Reading an antibody interface against an SSI family protease inhibitor

The target, an SSI family serine proteinase inhibitor from Actinomycetes: MRLSCPDIHRRHPHAGAACDALTWARGDLDALPGEPHTCTREYDPVTATATGTWRGVPINWRKEFPNACTMDSATGPVFRF

The starting antibody Fv: VH: QVHLQQSGAELMKPGASVKISCKATGYTLTSRIMEWVKQRPGHGLEWLGEINLKYGYAHYNEKFKGKATFTTDTSSNTAYMQLSSLTSEDSAVYYCSRRDAKRTDIYWGQGTSVTVSS VL: DIVMTQATPSIPVTPGESVSISCRSNKSLLYSGGINSLYWFLQRPGQSPRLLIFRASSRASGVPDRFSGSGSGTAFTLRISRVEAADVGIYFCLQLFDPPDTFGAGTKLELK

Computed backbone of the complex, before any changes:
């Protein structure tokens, strides 16, 4: 999935909310506000990856989550595609 | 919760350089980004740029590129800003700030006054 | 760069009055999904700035409901009902839509 901020291509289904979250996190994907919600403790791991640039600074980010629910809780609209 | 403590006021001569510090204490924020802002009387606020306290990557407002240089000491959770080739235009109060995206809030240091006398 | 304009540099007030402070941008600050990347701050005399309103209309933590924000796109208003002496200071807007971050020049609220 591809995201531009501000989004001129509208490829991301939640581009506005994702760009707002990245702006507040200053492009640091570990600092995303997320959308906290309760998840089961089921272990069904998923891995999120992101590559690109934020304001000229390279991003090469990878994180494993215990399950898809915990990933969504932590990352909110950014990985909701 | 998070406290940003800046170094004290500086009285400088034209042509000199000055380095000011901003130390973050308290609970760890998810963001590792420290921002710098300049405030001159009558000129409002200007964003100078930011630095990642963990990795040391900096991003500058193009207007201040070459004037301001950001560095960090990760072991002490401290960011530094150096201003070079000082002129009277550099006389201002300088703030560090950090965002808390989870609480939707912004924490500011107390400000560091830099006065450049001719 | 996005230019933020606060046309009124100073507003004299009497405690108990209501006031409005305007901020305009030369480009839209509206993301898809209806989010405006516009923020209001108060800097009281001798203090650091404090966030009042985020995303044009939402109050930050601890901000009384007599502060409200409105507007969208390129025109925004901060309204203060029943001004108190503690509300004296400089109010400025900030855009976070497109770098570099840019501020309005500020509107000073001062007692008559």
């Amino acid at each position: 999935m591809r995201l531009s901020c501000p989004d001129i291509h509208r490829r991301h289904p939640h581009a506005g909310a994702a760009c707002d979250a990245l702006t507040w996190a200053r492009g640091d994907l570990d600092a995303l506000p997320g959308e906290p919600h309760t998840c089961t403790r089921e272990y069904d791991p998923v891995t999120a990856t992101a590559t690109g640039t934020w304001r000229g600074v390279p991003i090469n980010w990878r994180k494993e989550f215990p399950n898809a629910c915990t990933m969504d809780s932590a990352t909110g609209p950014v990985f909701r595609f | 919760q998070v406290h940003l403590q800046q170094s004290g006021a500086e009285l400088m001569k034209p042509g000199a350089s000055v380095k000011i510090s901003c130390k973050a204490t308290g609970y760890t924020l998810t963001s590792r980004i420290m921002e710098w802002v300049k405030q001159r009387p009558g000129h409002g606020l200007e964003w100078l740029g930011e630095i990642n306290l963990k990795y040391g990557y900096a991003h500058y407002n193009e207007k201040f590129k070459g004037k301001a240089t950001f560095t960090t000491d990760t072991s002490s959770n401290t960011a530094y800003m150096q201003l070079s080739s000082l002129t009277s235009e550099d006389s201002a109060v300088y703030y560090c700030s950090r965002r808390d995206a989870k609480r939707t809030d912004i924490y500011w240091g107390q400000g560091t006054s830099v006065t450049v006398s001719s | 760069d996005i230019v933020m304009t606060q046309a009124t540099p100073s507003i004299p007030v009497t405690p108990g009055e209501s006031v409005s402070i305007s901020c305009r941008s030369n480009k839209s600050l509206l993301y898809s999904g209806g989010i405006n990347s516009l923020y209001w701050f108060l800097q009281r005399p001798g203090q650091s700035p404090r966030l009042l309103i985020f995303r044009a209309s939402s109050r930050a933590s601890g901000v009384p409901d007599r502060f409200s924000g409105s507007g969208s796109g390129t025109a925004f208003t901060l309204r203060i009902s029943r001004v108190e002496a503690a509300d004296v200071g400089i109010y400025f807007c900030l855009q976070l839509f497109d770098p570099p971050d840019t501020f309005g020049a500020g509107t000073k609220l001062e007692l008559k």

The site centres on the target's helical stretch from Gly16 to Trp24 and the loop carrying Arg26. VL meets the Gly16 and Asp20 end, both chains reach Trp24 and Arg26, and VH extends to Pro33 and Val57. Numbering is sequential along each chain. All structures and outcomes here are computed, not measured in the lab.

The first design changes VL tyrosine 31 to phenylalanine and VL aspartate 98 to leucine. Tyr31 hydrogen bonds to target Thr23 and lies against Pro6, Gly16, Cys19 and Asp20, while Asp98 grazes Pro6. Swapped into the starting design, the pair is predicted to impair binding. The pose shifts, putting Phe31 by target Asp20, Trp24 and Pro33 and Leu98 on Thr23. Removing two polar groups may favor this poorer arrangement.

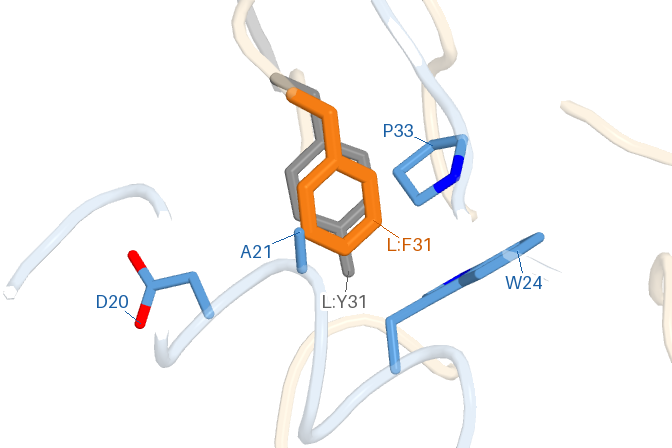
VL tyrosine 31 to phenylalanine near target Asp20, Trp24 and Pro33, with the old binder overlaid on the new pose, the old side chain gray, the new orange and target residues blue. Each close-up shows one of several predicted models, with close polar atoms joined by dashes; the discussion ignores those that don't recur across predictions.

Next is VL serine 37 to leucine, in CDR-L1, where the serine makes no steady target contact. This is a large predicted loss for binding. No reliable pose emerges, perhaps because leucine crowds the space beside the target helix.

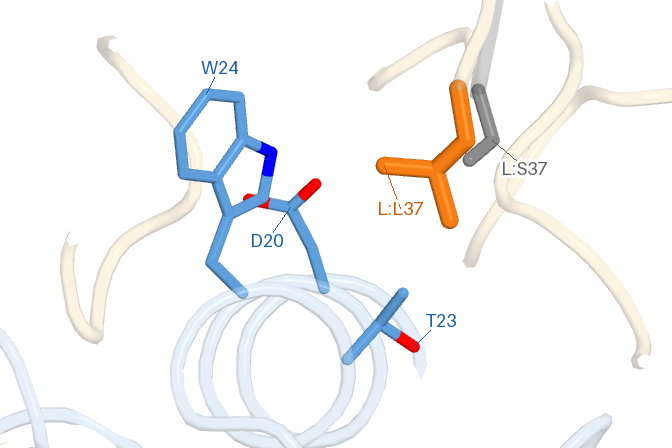
VL serine 37 to leucine, overlaid on the earlier pose near target Asp20, Thr23 and Trp24.

VH threonine 30 to serine comes with VH asparagine 52 to glycine. Thr30 rests on target Ala31, and Asn52 brushes Asp28. Following these substitutions, the modelled complex is much less stable. The binder cannot be placed confidently, and such light contacts do not explain why.

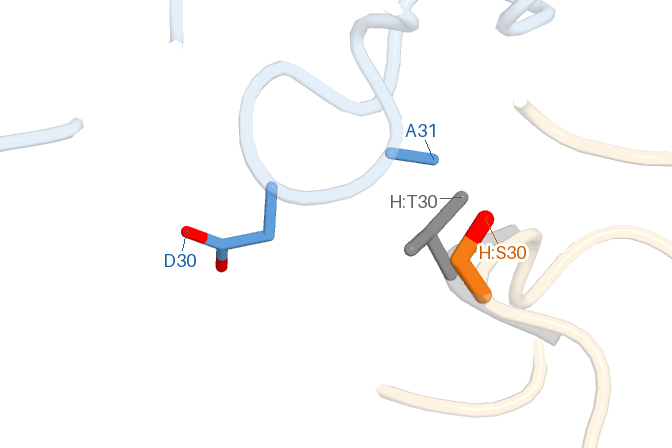
VH threonine 30 to serine, with target Asp30 and Ala31.

Another design combines VH threonine 104 to tyrosine, VH aspartate 105 to glutamate and VL aspartate 98 to asparagine. Thr104 sits against target Trp24, while the two aspartates only skim Trp24 and Pro6, respectively. After these substitutions, the binder is expected to gain affinity, and all three enter the running best. Tyr104 covers both Trp24 and Pro33, while the other two stay peripheral. An aromatic ring plausibly suits those two target rings, though its contribution is not isolated.

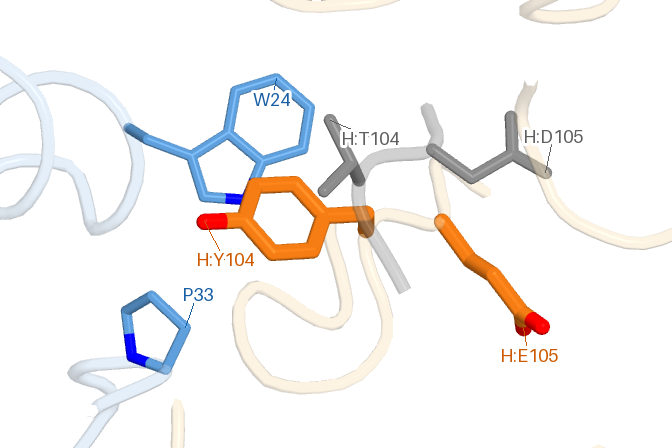
VH threonine 104 to tyrosine and aspartate 105 to glutamate, with target Trp24 and Pro33.

VH leucine 29 to phenylalanine alters a CDR-H1 residue with no lasting target contact. Swapped into the running best, it leaves predicted binding about the same and is not kept. Phenylalanine does not engage the target either.

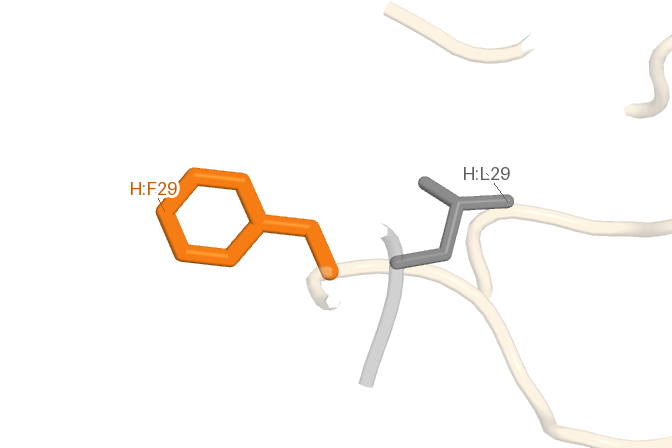
VH leucine 29 to phenylalanine, with no target residue close enough to draw.

Then come VH tyrosine 57 to glycine, VL isoleucine 35 to phenylalanine and VL aspartate 101 to serine. The old residues touch target Val57, touch Ala17 and Asp20, and form a salt bridge with Arg26, respectively. The set is a predicted loss for binding. Phe35 adds contact with Gly16, but Gly57 and Ser101 let go of the target. The missing salt bridge is one likely cost.

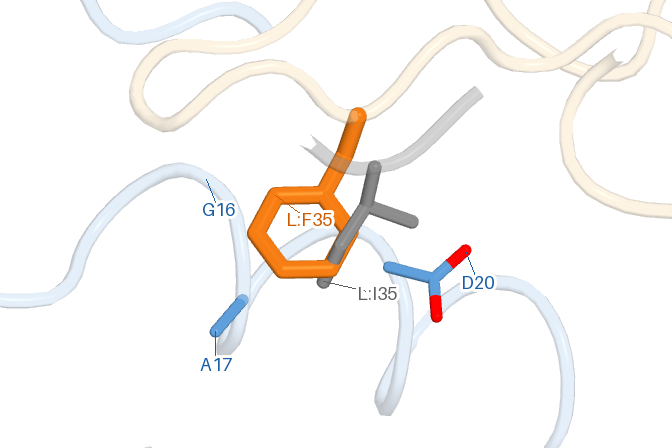
VL isoleucine 35 to phenylalanine, with target Gly16, Ala17 and Asp20.

VH alanine 101 to lysine is paired with VL tyrosine 39 to aspartate. Ala101 nestles against target Ala25 and Ala31, its backbone hydrogen bonding to Trp24, and Tyr39 also touches Trp24. Following the pair, the computed complex is far less stable. It has no dependable pose. Lysine may be too long for that spot, and aspartate may be repelled by target Asp20.

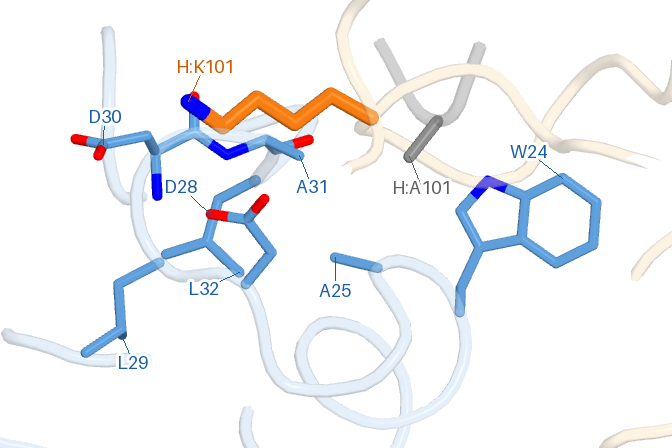
VH alanine 101 to lysine, overlaid on the earlier pose near target Trp24, Ala25 and Ala31.

VL tyrosine 31 to arginine is tried alone, with the tyrosine now lying along target Gly16, Cys19 and Asp20. After this substitution, the binder shows a predicted gain in affinity and becomes the running best. Arginine keeps the same neighbours, and VL Ser37 picks up a hydrogen bond to Asp20. Positive charge near that aspartate probably helps, although no new salt bridge appears.

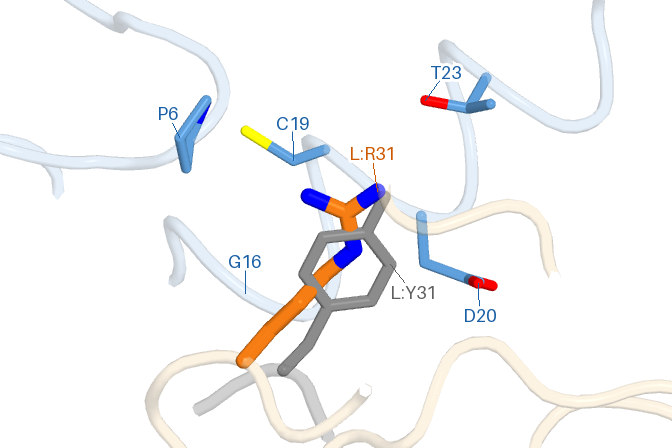
VL tyrosine 31 to arginine, with target Gly16, Cys19 and Asp20.

VH arginine 99 to histidine goes in with VL tyrosine 39 to arginine. Arg99 hydrogen bonds to the target's Trp24 backbone and touches both Trp24 and the like-charged Arg26. Tyr39 touches Trp24 and hydrogen bonds to Asp20. Swapped into the running best, the pair boosts predicted binding, and both are carried forward. His99 still contacts Trp24 and Arg26, while Arg39 and VL Phe54 lie against Trp24. Relieving repulsion from Arg26 and setting a cation beside the indole could both contribute.

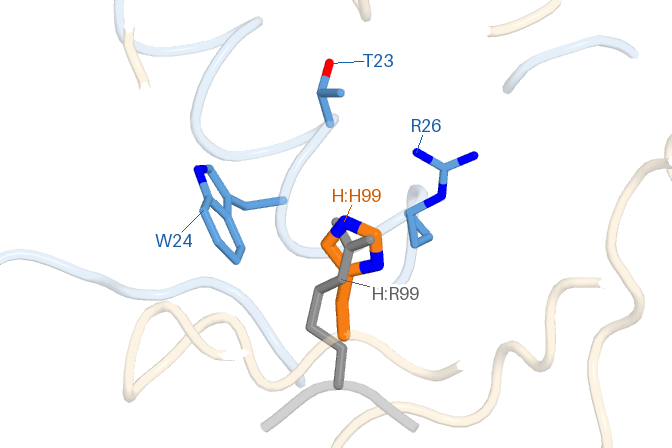
VH arginine 99 to histidine, with target Thr23, Trp24 and Arg26.

The next design has VH serine 31 to asparagine and VH isoleucine 106 to phenylalanine. Ser31 grazes target Asp28 and Ala31, and Ile106 presses on Trp24. Together they are a large computed loss for binding. Phe106 still meets Trp24, but VH Glu35 loses its packing on Arg26 and VH Glu50 its salt bridge there. The bigger ring may push the interface out of register.

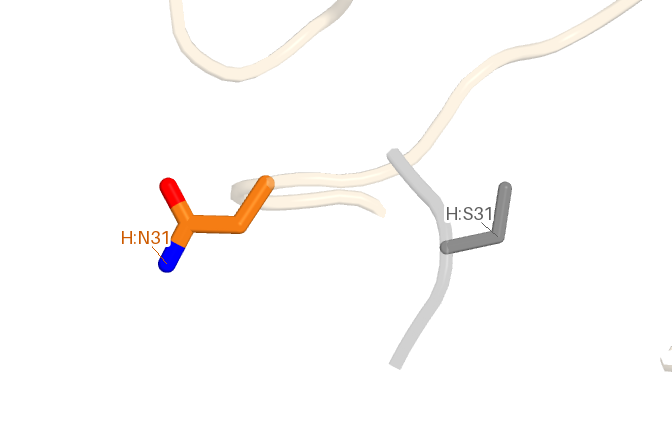
VH serine 31 to asparagine, with the old binder overlaid on the new pose and no target residue near enough to draw.

VL arginine 39 to glutamate and VL arginine 55 to glutamate reverse two charges. Arg39 contacts target Trp24, and Arg55 forms a salt bridge with Asp20. Following the reversals, the complex is predicted to be much less stable. No convincing pose is found, probably because two acids now sit near Asp20.

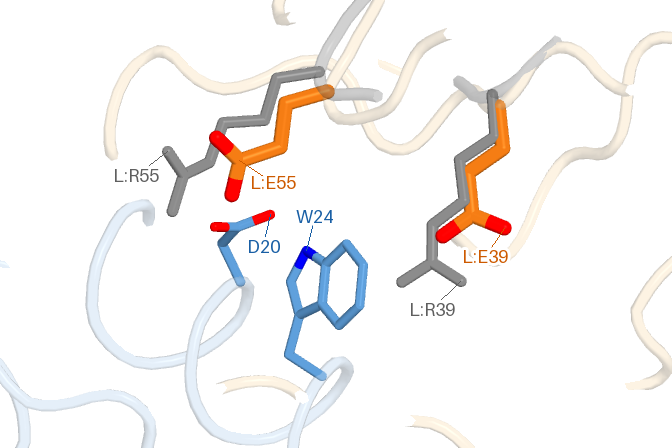
VL arginines 39 and 55 to glutamate, overlaid on the earlier pose beside target Asp20 and Trp24.

VH threonine 30 to asparagine joins VL arginine 31 to isoleucine and VL leucine 96 to lysine. Thr30 skims target Asp28, Asp30 and Ala31, Arg31 lies on Gly16 and Cys19, and Leu96 touches Thr23. After these substitutions, expected affinity falls far below the running best. Asn30 rests on Ala31 and the other two keep their partners, but Lys96 brings positive charge close to Arg26. That repulsion and the loss of Arg31's charge are both suspects.

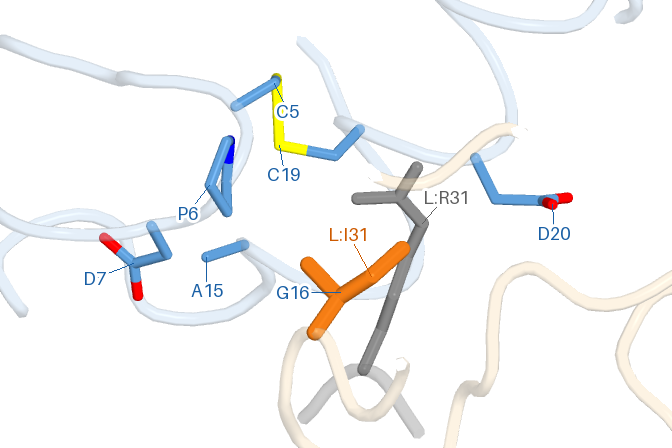
VL arginine 31 to isoleucine, with target Gly16, Cys19 and Asp20.

VL serine 32 to valine comes with VL aspartate 101 to asparagine. Ser32 hydrogen bonds to the target's Gly16 backbone, and Asp101 pairs with Arg26. Swapped into the running best, they impair modelled binding. Val32 touches target Arg10 instead, and Asn101 only brushes Arg26. Either lost polar interaction could account for the decline.

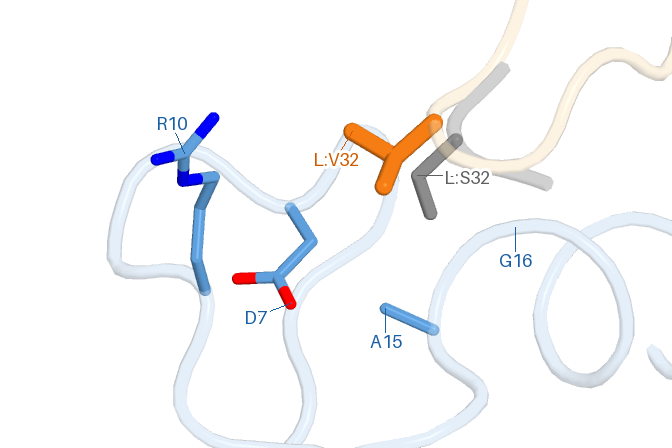
VL serine 32 to valine, with target Arg10, Ala15 and Gly16.

VH alanine 101 to tyrosine replaces a methyl tucked among target Trp24, Ala25 and Pro33. It is a large predicted loss for binding. Tyrosine reaches Trp24, Ala31, Leu32 and Pro33, but VH Tyr104 loses Pro33 and VH Lys102 loses its hydrogen bond to the Leu32 backbone. The ring seems to make room at its neighbours' expense.

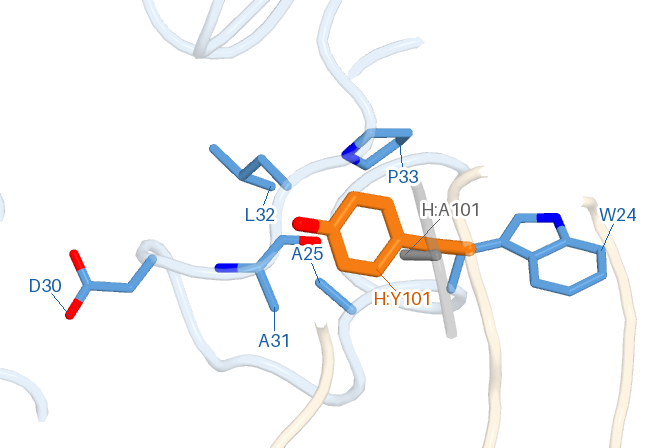
VH alanine 101 to tyrosine, with target Trp24, Ala31, Leu32 and Pro33.

Three VH substitutions follow: serine 31 to leucine, tyrosine 57 to glutamate and aspartate 100 to leucine. Tyr57 covers target Val57 and Pro58, Ser31 grazes Asp28 and Ala31, and Asp100 grazes Trp24. With these in place, the modelled complex is about equally stable, so the running best stands. Glu57 retains Val57 and neither leucine holds a contact, suggesting that these positions contribute little.

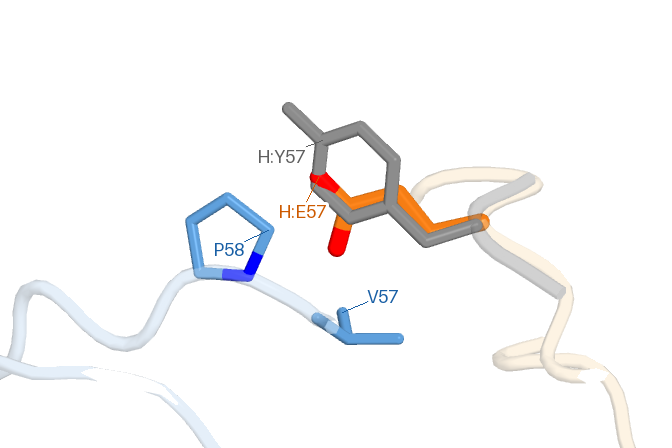
VH tyrosine 57 to glutamate, with target Val57 and Pro58.

VL phenylalanine 54 to arginine changes a framework residue that leans on target Trp24. After this substitution, predicted affinity drops sharply relative to the running best. Arg54 has no steady target contact, which suggests that the phenyl ring's packing on the indole matters.

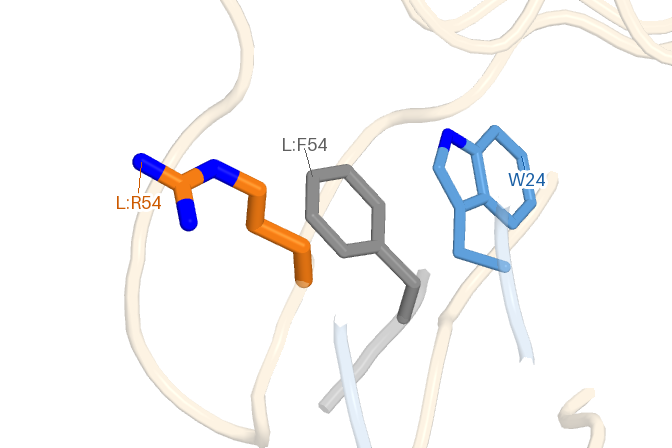
VL phenylalanine 54 to arginine, with target Trp24.

VH glutamate 50 to methionine replaces a salt bridge partner of target Arg26. Swapped into the running best, it makes no real difference to computed binding and is not adopted. Methionine settles against target Trp54. That contact may compensate, or the other acids around Arg26 may suffice.

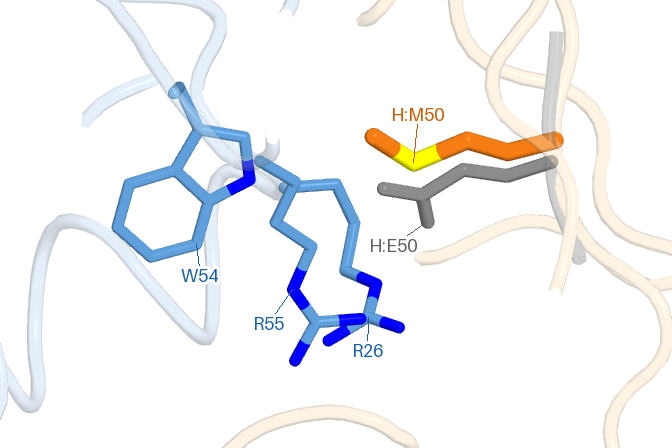
VH glutamate 50 to methionine, with target Arg26, Trp54 and Arg55.

VH tyrosine 57 to glutamate is tested by itself, again removing the ring from target Val57 and Pro58. It is predicted to be roughly binding-neutral and is not kept. Glutamate still touches Val57, so an aromatic seems unnecessary here.

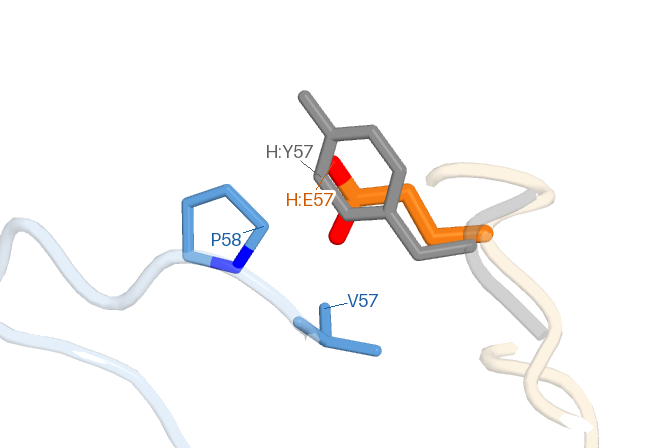
VH tyrosine 57 to glutamate alone, with target Val57 and Pro58.

The overall best carries VH His99, Tyr104 and Glu105 with VL Arg31, Arg39 and Asn98. It has a confidently modelled interface and is predicted to bind far better than the start.

Its sequence: VH: QVHLQQSGAELMKPGASVKISCKATGYTLTSRIMEWVKQRPGHGLEWLGEINLKYGYAHYNEKFKGKATFTTDTSSNTAYMQLSSLTSEDSAVYYCSRHDAKRYEIYWGQGTSVTVSS VL: DIVMTQATPSIPVTPGESVSISCRSNKSLLRSGGINSLRWFLQRPGQSPRLLIFRASSRASGVPDRFSGSGSGTAFTLRISRVEAADVGIYFCLQLFNPPDTFGAGTKLELK

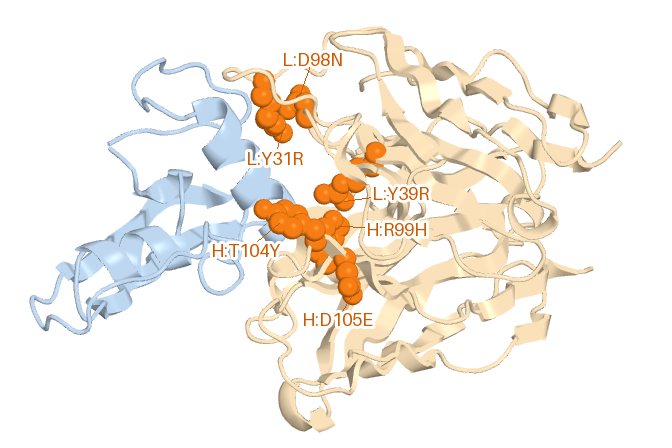
The final complex, with the target pale blue, the binder pale orange and side chains that differ from the start as orange spheres.

The predictions favor a binder that encloses target Trp24 with fitted side chains: aromatic VL Phe54 and VH Tyr104, aliphatic VH Ile106, a small residue at VH 101, and VH His99 and VL Arg39 alongside. Near target Asp20 they favor positive charge at VL 31 and 55, with small polar serines at VL 32 and 37. Around target Arg26 they favor acids, including VH Glu35 and VL Asp101, although VH Glu50 is replaceable and VH 57, farther out, tolerates glutamate. They disfavor bulk at VH 101 or VL 37 and arginine at VL 54. On the weaker evidence of combined substitutions, they also disfavor acids near Asp20 and added positive charge beside Arg26.